Designing a minibinder against a Bacillaceae sporulation protein

The target is a sporulation protein from Bacillaceae, or possibly one domain of it. The site is a mostly helical surface where acidic and basic side chains lie among alanines and tyrosines.

Target sequence: MNQTLAYLREALANYADRHHAVAIHLYKKLRSKPYKNEEQFVRDLSQKEAAFLDRMLRQEMKYAKEEQDDVRIHHLNEIYEQLI

The starting design is a helical minibinder of 75 residues that meets the site with its first two helices.

Starting sequence: MSERERLALIRALFRRARVAVRLLVSSGRASPEILDRRLEVMERIKRGAGHRGVPPTEIQELTELVEELERRAAA

Predicted structure:
Amino acid sequence: MNQTLAYLREALANYADRHHAVAIHLYKKLRSKPYKNEEQFVRDLSQKEAAFLDRMLRQEMKYAKEEQDDVRIHHLNEIYEQLI
Amino acid sequence: MSERERLALIRALFRRARVAVRLLVSSGRASPEILDRRLEVMERIKRGAGHRGVPPTEIQELTELVEELERRAAA
Repeated sequence: MNQTLAYLREALANYADRHHAVAIHLYKKLRSKPYKNEEQFVRDLSQKEAAFLDRMLRQEMKYAKEEQDDVRIHHLNEIYEQLI
Repeated sequence: MSERERLALIRALFRRARVAVRLLVSSGRASPEILDRRLEVMERIKRGAGHRGVPPTEIQELTELVEELERRAAA
């Protein structure tokens, strides 16, 4: 599995743990076909889906920075950069 | 087991799953199959907890998932 998309699956499932319906929807989209990388996935997002993911990734990267988890920051940032 | 104790058990199991998944992902050992099972089990339990309660079979399924995640993380 692409490592950046593995970090994305983890983050979406953690966020869905709090009953965030958009996170569940995005997870189901992510599993719906064999995306090679984050660029392919972001290309399939609506504007609303992209806006939600932007907000989620900013929060998740903030937590990763507080934990000094540089590898996780890198992978989440790879997705975040596709949204810019 | 009281409802409070049951919900506390479910929350503890969710936390153990989150930790094991973090280890699997960070070490490059996570598979789509196990990550997707985690979401499915969690979603089903969360839905039941809000409406009809969580049957013992779903708690057992969550326990088995968590043990498998931890087993893979420890390998």

Every structure and outcome here is a computer prediction, and none has been tested in an experiment. All changes are made in the binder, and each variant is compared with the parent, meaning the best design up to that point.

1. Hypothetically, would P32D, in helix 2, make this binder worse at binding the target or better? Result: Far better, by prediction. The binder's P32 rests against target M1, whereas D32 forms salt bridges with target R9 and R31, adds a backbone hydrogen bond with R9 and lies against R31. Binder E40 gives up its own bridge to R31, and binder E43 comes into contact with target I24. A carboxylate beside the two arginines probably suits this positive patch much better than an uncharged ring does. This variant becomes the parent.

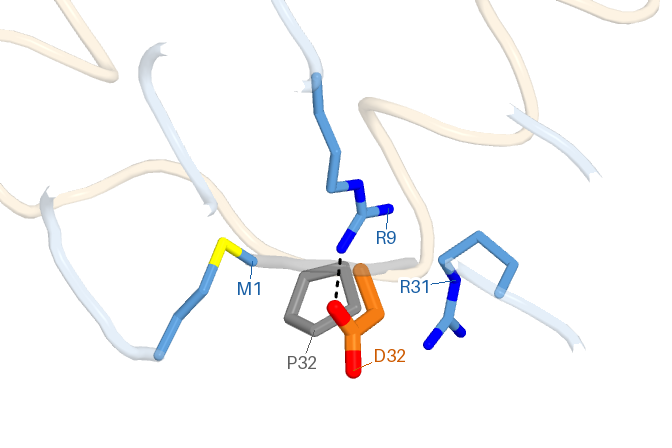
P32D beside target M1, R9 and R31, with the old side chain in gray, the new one in orange and target residues in blue. Only one of the repeated predictions is pictured each time, with dashes for its possible hydrogen bonds; only those that persist from model to model count as bonds in the text.

2. Claim: the variant with D32P and the loop change P55S binds the target about as well as the parent. True or false? Result: False; it is predicted to bind worse. Restoring proline trades the salt bridges with target R9 and R31 for the earlier contact with target M1. Binder position 55 makes no lasting contact as either residue, so the missing aspartate is the likelier cause, although P55S is not tested alone. The parent keeps D32.

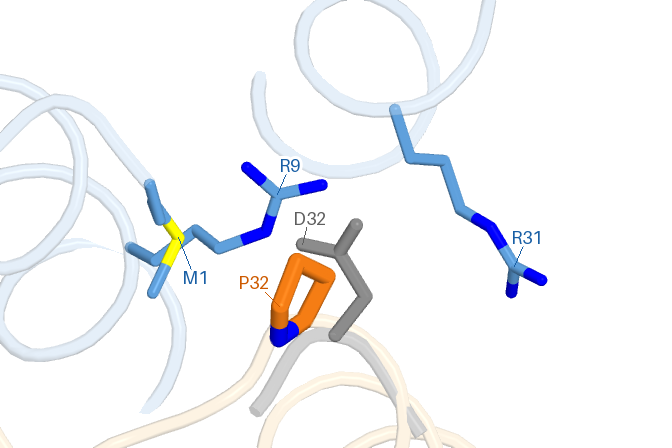
D32P, shown with target M1, R9 and R31.

3. What would you expect L35Y and L39M, both in helix 2, to do to the strength of binding, if anything? Result: They are predicted to weaken it greatly. In the parent, L35 touches target M1 and R9, and L39 touches target A13 and Y27. The variant cannot be placed reliably on the target, so its contacts are unknown. Tyrosine may be too bulky at position 35, or flexible methionine may fit poorly at 39, but the effects cannot be separated. Neither change is kept.

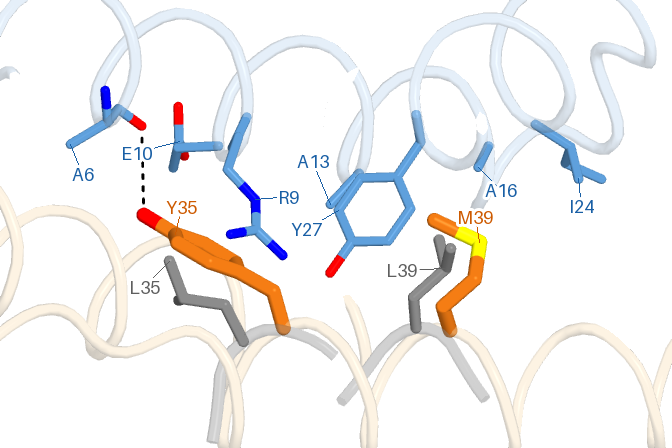
L35Y and L39M among target A6, R9, E10, A13, A16, I24 and Y27.

4. Does D32I give this binder better affinity for the target than the parent has? Result: No, its predicted affinity is far poorer. Isoleucine cannot reproduce the salt bridges from binder D32 to target R9 and R31, and no trustworthy bound arrangement emerges. Since this is the only change, the loss traces to position 32, where a branched, nonpolar side chain seems a poor partner for the arginines. The parent stands.

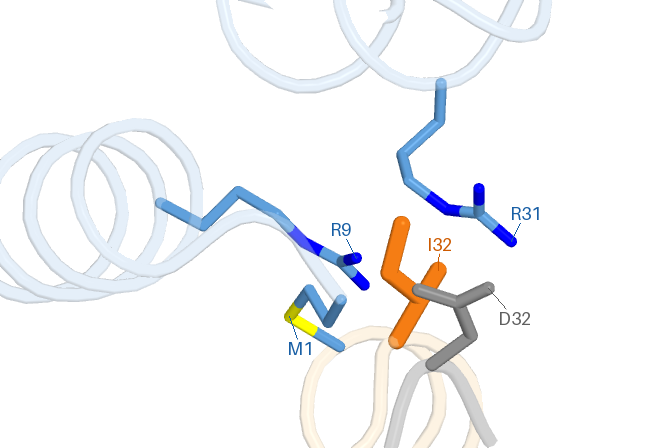
D32I, with the variant laid onto the parent's pose, near target M1, R9 and R31.

5. Would S26R in helix 1, together with L39F in helix 2, strengthen how the binder grips the target? Result: Yes, the modelled grip is stronger. Binder S26 only grazes target Q3 and Y7, while R26 reaches target D69 for a salt bridge and lies against V71. Binder F39 retains the leucine's contacts with target A13 and Y27 and extends to A16, I24 and K28. The ring plausibly fills room left by the small alanines, though this pair alone cannot show which change matters more. Binder F14 and R38 also gain contacts with target D17, while binder E43 and K46 lose salt bridges. Both changes pass into the new parent.

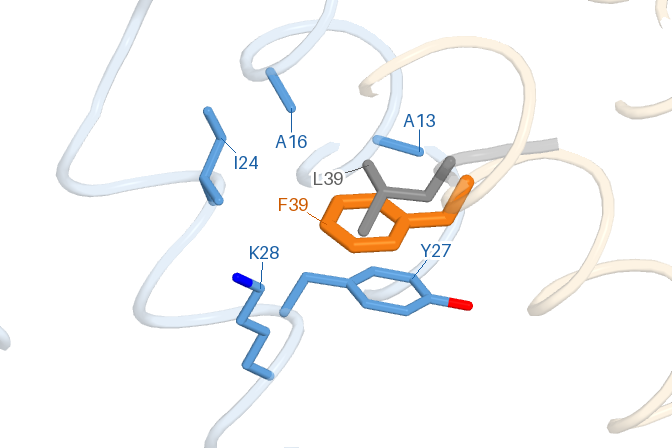
L39F, shown with target A13, A16, I24, Y27 and K28.

6. Hypothetically, would V25I, in helix 1, make binding worse or better? Result: Neither, according to the prediction. Like valine, isoleucine makes a backbone hydrogen bond with target Q3 and sits against A6 and Y7, and its extra carbon also reaches target E10. Other contacts appear, but the salt bridges from binder R18 to target D17 and from binder R26 to target D69 disappear. The gains and losses may simply cancel. The parent keeps V25.

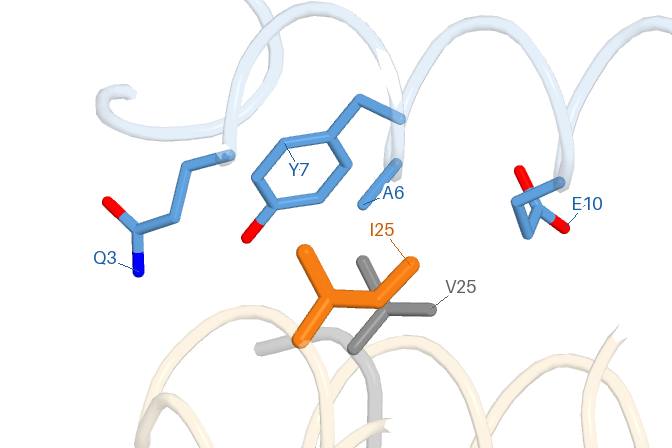
V25I beside target Q3, A6, Y7 and E10.

7. Claim: the E58D variant and the parent bind the target about equally. True or false? Result: True, their computed binding is about equal. Binder position 58 lies in helix 3, and neither acid has a persistent contact with the target. Shortening a side chain away from the interface while preserving its charge would be expected to matter little. The change is not carried forward.

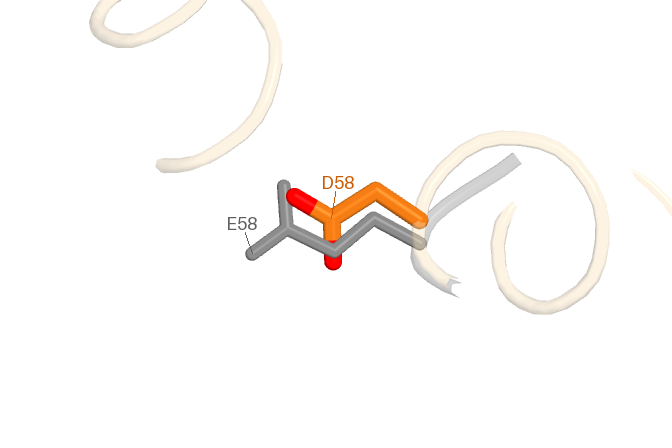
E58D, with no target residue near enough to be drawn.

8. What, if anything, would you expect D32N and L35V to do to the strength of binding? Result: The prediction is that they weaken it. Binder N32 can still hydrogen bond to target R9, but as a neutral amide it forms no salt bridge with R9 or R31. Binder V35 preserves the backbone hydrogen bond with target Y27 but loses the leucine's contacts with target M1 and R9. Lost charge would fit the other results at position 32, though the shorter reach at 35 may also contribute. Both changes are dropped.

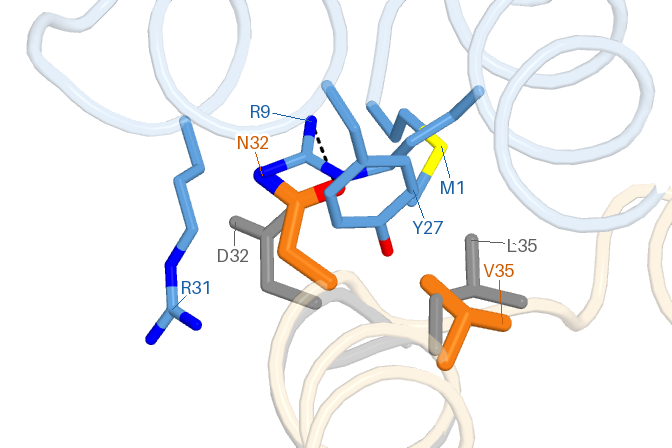
D32N and L35V, shown with target M1, R9, Y27 and R31.

9. Does M42V, in helix 2, give better affinity than the parent has? Result: No, the computed affinity is poorer. Binder M42 only brushes target D17, and V42 actually makes fuller contact with it. Elsewhere, binder F14 loses contact with D17, and binder D36 no longer nestles against target R31. These small shifts do not clearly explain the result. Valine is less favorable in a helix than methionine, which is one possible cause. M42 stays.

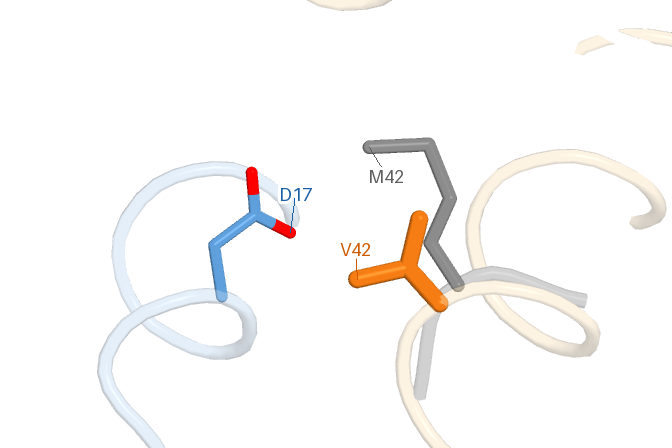
M42V next to target D17.

10. Would R26T strengthen the binder's grip on the target? Result: No, predicted binding stays roughly where it is. Threonine gives up the salt bridge with target D69 and the contact with V71, settling against target Y7 instead. The arginine therefore seems dispensable, which indirectly suggests that L39F supplies much of the gain in variant 5. The parent retains R26.

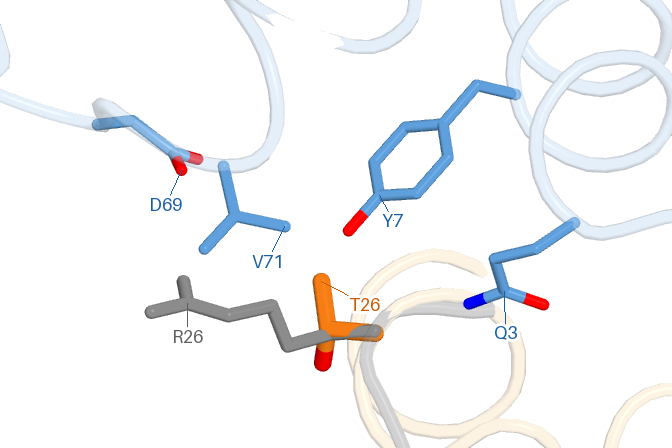
R26T among target Q3, Y7, D69 and V71.

11. Hypothetically, would V25A in helix 1 and R38E in helix 2 make this binder worse at binding or better? Result: Far worse, as modelled. In the parent, V25 covers target A6 and Y7, while R38 lies against target A13, hydrogen bonds to N14 and forms a salt bridge with D17. The variant's placement is too uncertain to reveal contacts. Alanine offers less nonpolar surface, and glutamate could be repelled by target D17, so either or both may be responsible. The parent is unchanged.

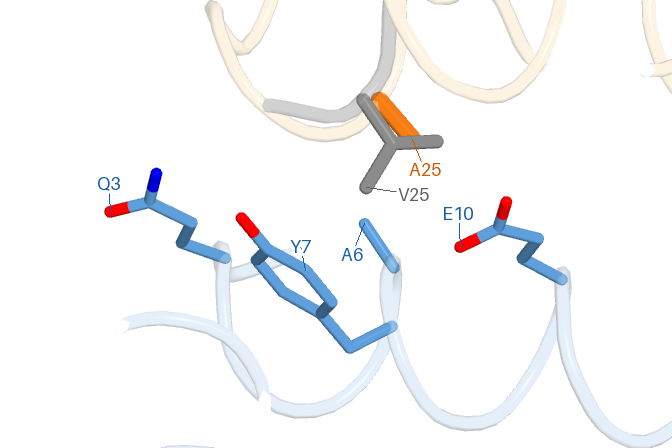
V25A, shown with target Q3, A6, Y7 and E10.

12. Claim: the variant carrying R26L and R38H binds about as well as the parent. True or false? Result: False; it is expected to bind far worse. The changes remove the binder arginines that pair with target D69 and D17, and no dependable complex is obtained. Losing both attractions to acidic residues at once might be costly, or leucine might be unsuitable at position 26. Neither change can be blamed individually, and neither is kept.

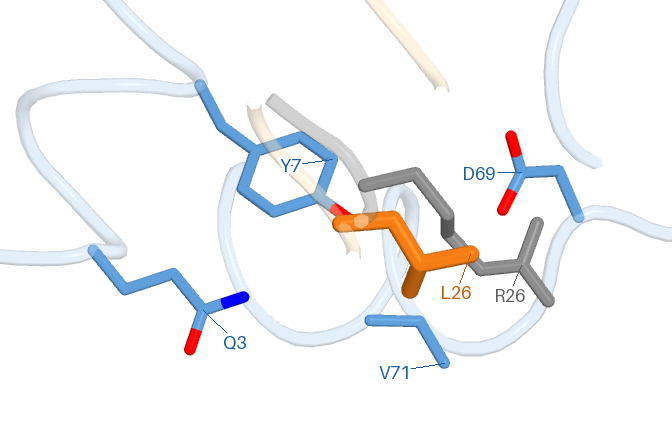
R26L near target Q3, Y7, D69 and V71.

13. What would you expect G28S, in the loop after helix 1, and R38T to do to binding strength? Result: A large weakening is predicted. Binder G28 scarcely meets target Q3, whereas S28 hydrogen bonds to it. Binder T38, however, keeps none of the arginine's contacts with target A13, N14 and D17, and binder F39 loses touch with target K28. A short, branched threonine may suit this helical position poorly, or replacing glycine may strain the loop. The pair leaves this unresolved, and the parent stands.

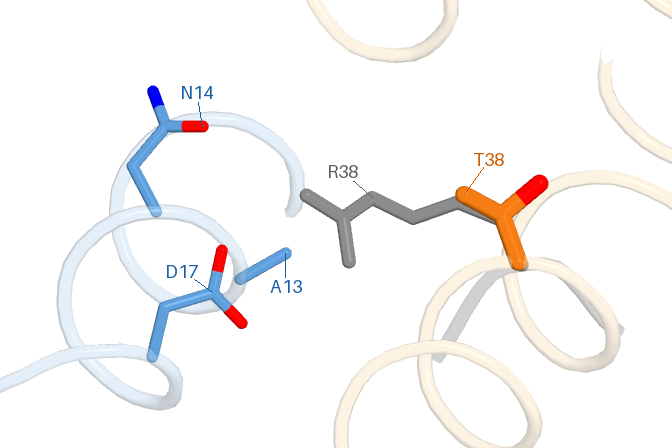
R38T beside target A13, N14 and D17.

14. Do F14Y and R18H, both in helix 1, give better affinity than the parent has? Result: No, the modelled affinity is about equal. Binder F14 touches target D17, and binder R18 touches target N14 and forms a salt bridge with D17. Their replacements only skim that surface. Binder R18 also sits near the target's own R18, so relief of that repulsion may offset the lost bridge, or these contacts may just contribute little. The changes are not adopted.

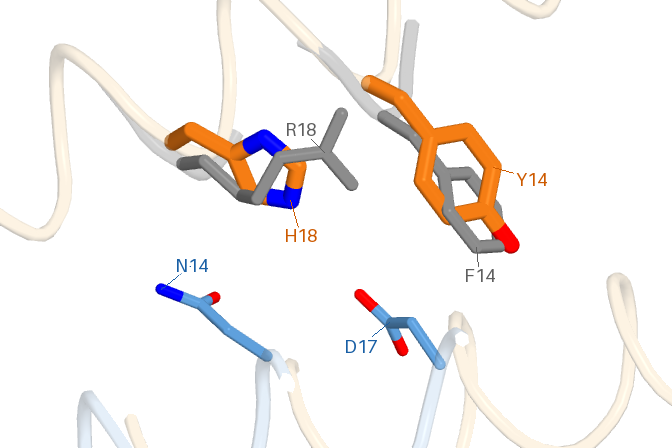
R18H and F14Y, shown with target N14 and D17.

15. Would R26Y and K46R strengthen how the binder holds the target? Result: No, the computed hold is much the same. Binder Y26 keeps the contact with target V71 without the salt bridge to D69, again suggesting that the bridge is optional. In helix 2, binder R46 does what lysine does, hydrogen bonding to the backbone of target D17 and resting against D17 and H19. Either long, basic side chain appears to serve there. The parent remains as it is.

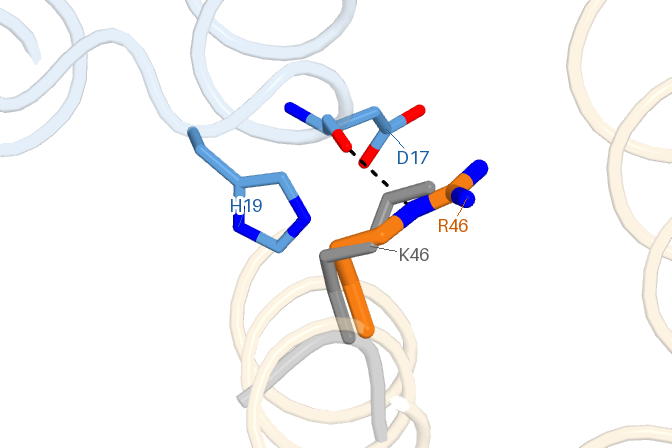
K46R next to target D17 and H19.

16. Hypothetically, would V25L and F39L leave binding worse or better? Result: Far worse, in the prediction. Binder L25 keeps the valine's contacts and adds target E10, much as isoleucine does. Binder L39 still meets target A13 and Y27 but no longer reaches A16, I24 or K28, and binder R18 and R38 lose their salt bridges with target D17. Loss of the ring is a plausible cause and agrees with variant 5, but leucine at position 25 is not tested alone and may share the blame. Both changes are discarded.

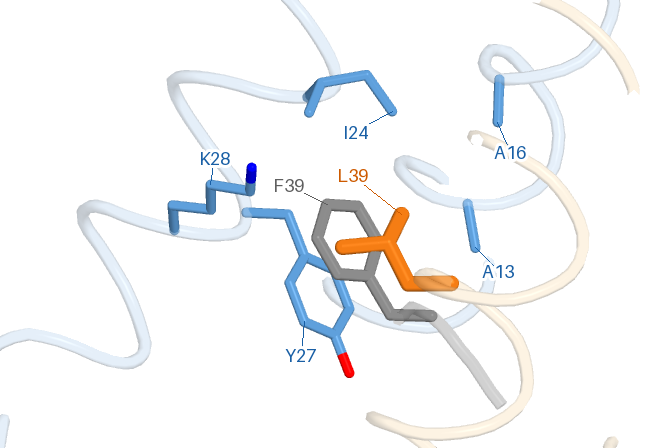
F39L among target A13, A16, I24, Y27 and K28.

17. Claim: the R38H variant and the parent bind the target about equally. True or false? Result: True, they are predicted to bind about equally. Binder H38 makes only glancing contact with target A13 and loses the arginine's bonds to N14 and D17. New contacts, including binder R22 with target E10 and binder D32 with target M1, may compensate. The arginine's bonds thus appear nonessential, so their loss alone cannot explain variants 11 to 13. In variant 12, the drop points to R26L or to its combination with R38H. The parent keeps R38.

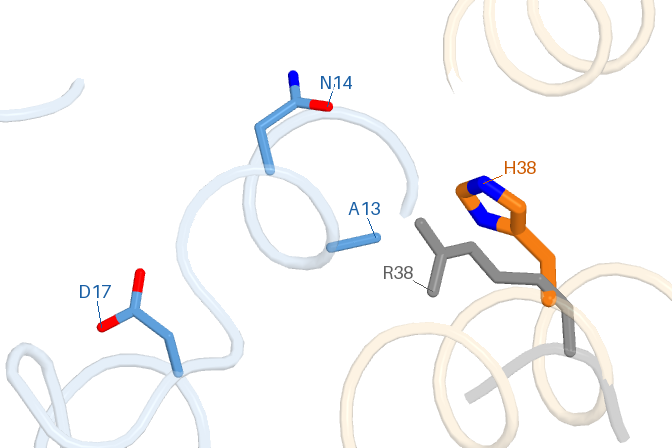
R38H, shown with target A13, N14 and D17.

The best design overall is variant 5, which carries P32D, S26R and L39F. It is predicted to bind far better than the starting design, and its interface is modelled with confidence.

Final sequence: MSERERLALIRALFRRARVAVRLLVRSGRASDEILDRRFEVMERIKRGAGHRGVPPTEIQELTELVEELERRAAA

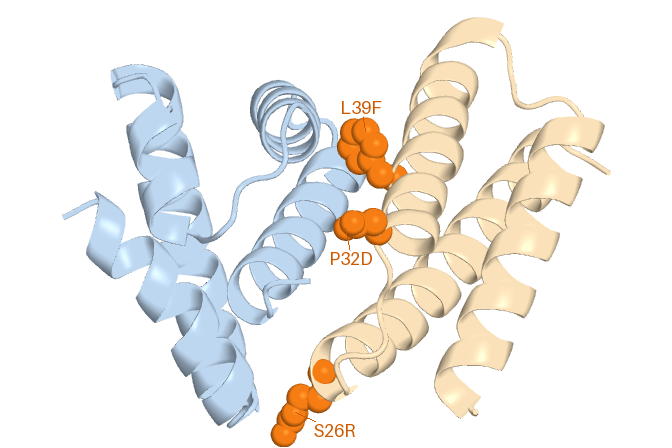
The whole final complex, with the target in pale blue, the binder in pale orange and the side chains changed by S26R, P32D and L39F as orange spheres.

The predictions most clearly favor aspartate at binder position 32, where it joins binder D36 in pairing with target R9 and R31. They also favor phenylalanine at position 39, spanning target A13, A16, I24, Y27 and K28, although that evidence comes from paired changes. Around these, the favored binder has leucine at 35, valine or isoleucine at 25, and methionine rather than valine at 42. A long, basic residue at 46 meets target D17 and H19. Binder R22 pairs with target E10 and E67, but its importance is untested.

The predictions tolerate arginine, threonine or tyrosine at binder position 26, histidine at 38 as a lone change, and F14Y together with R18H. They argue against proline or isoleucine at 32, and against each of the tested pairs that replaces L35 or F39. They also disfavor V25A with R38E, R26L with R38H, and G28S with R38T, so replacing R38 alongside changes near the end of helix 1 calls for caution.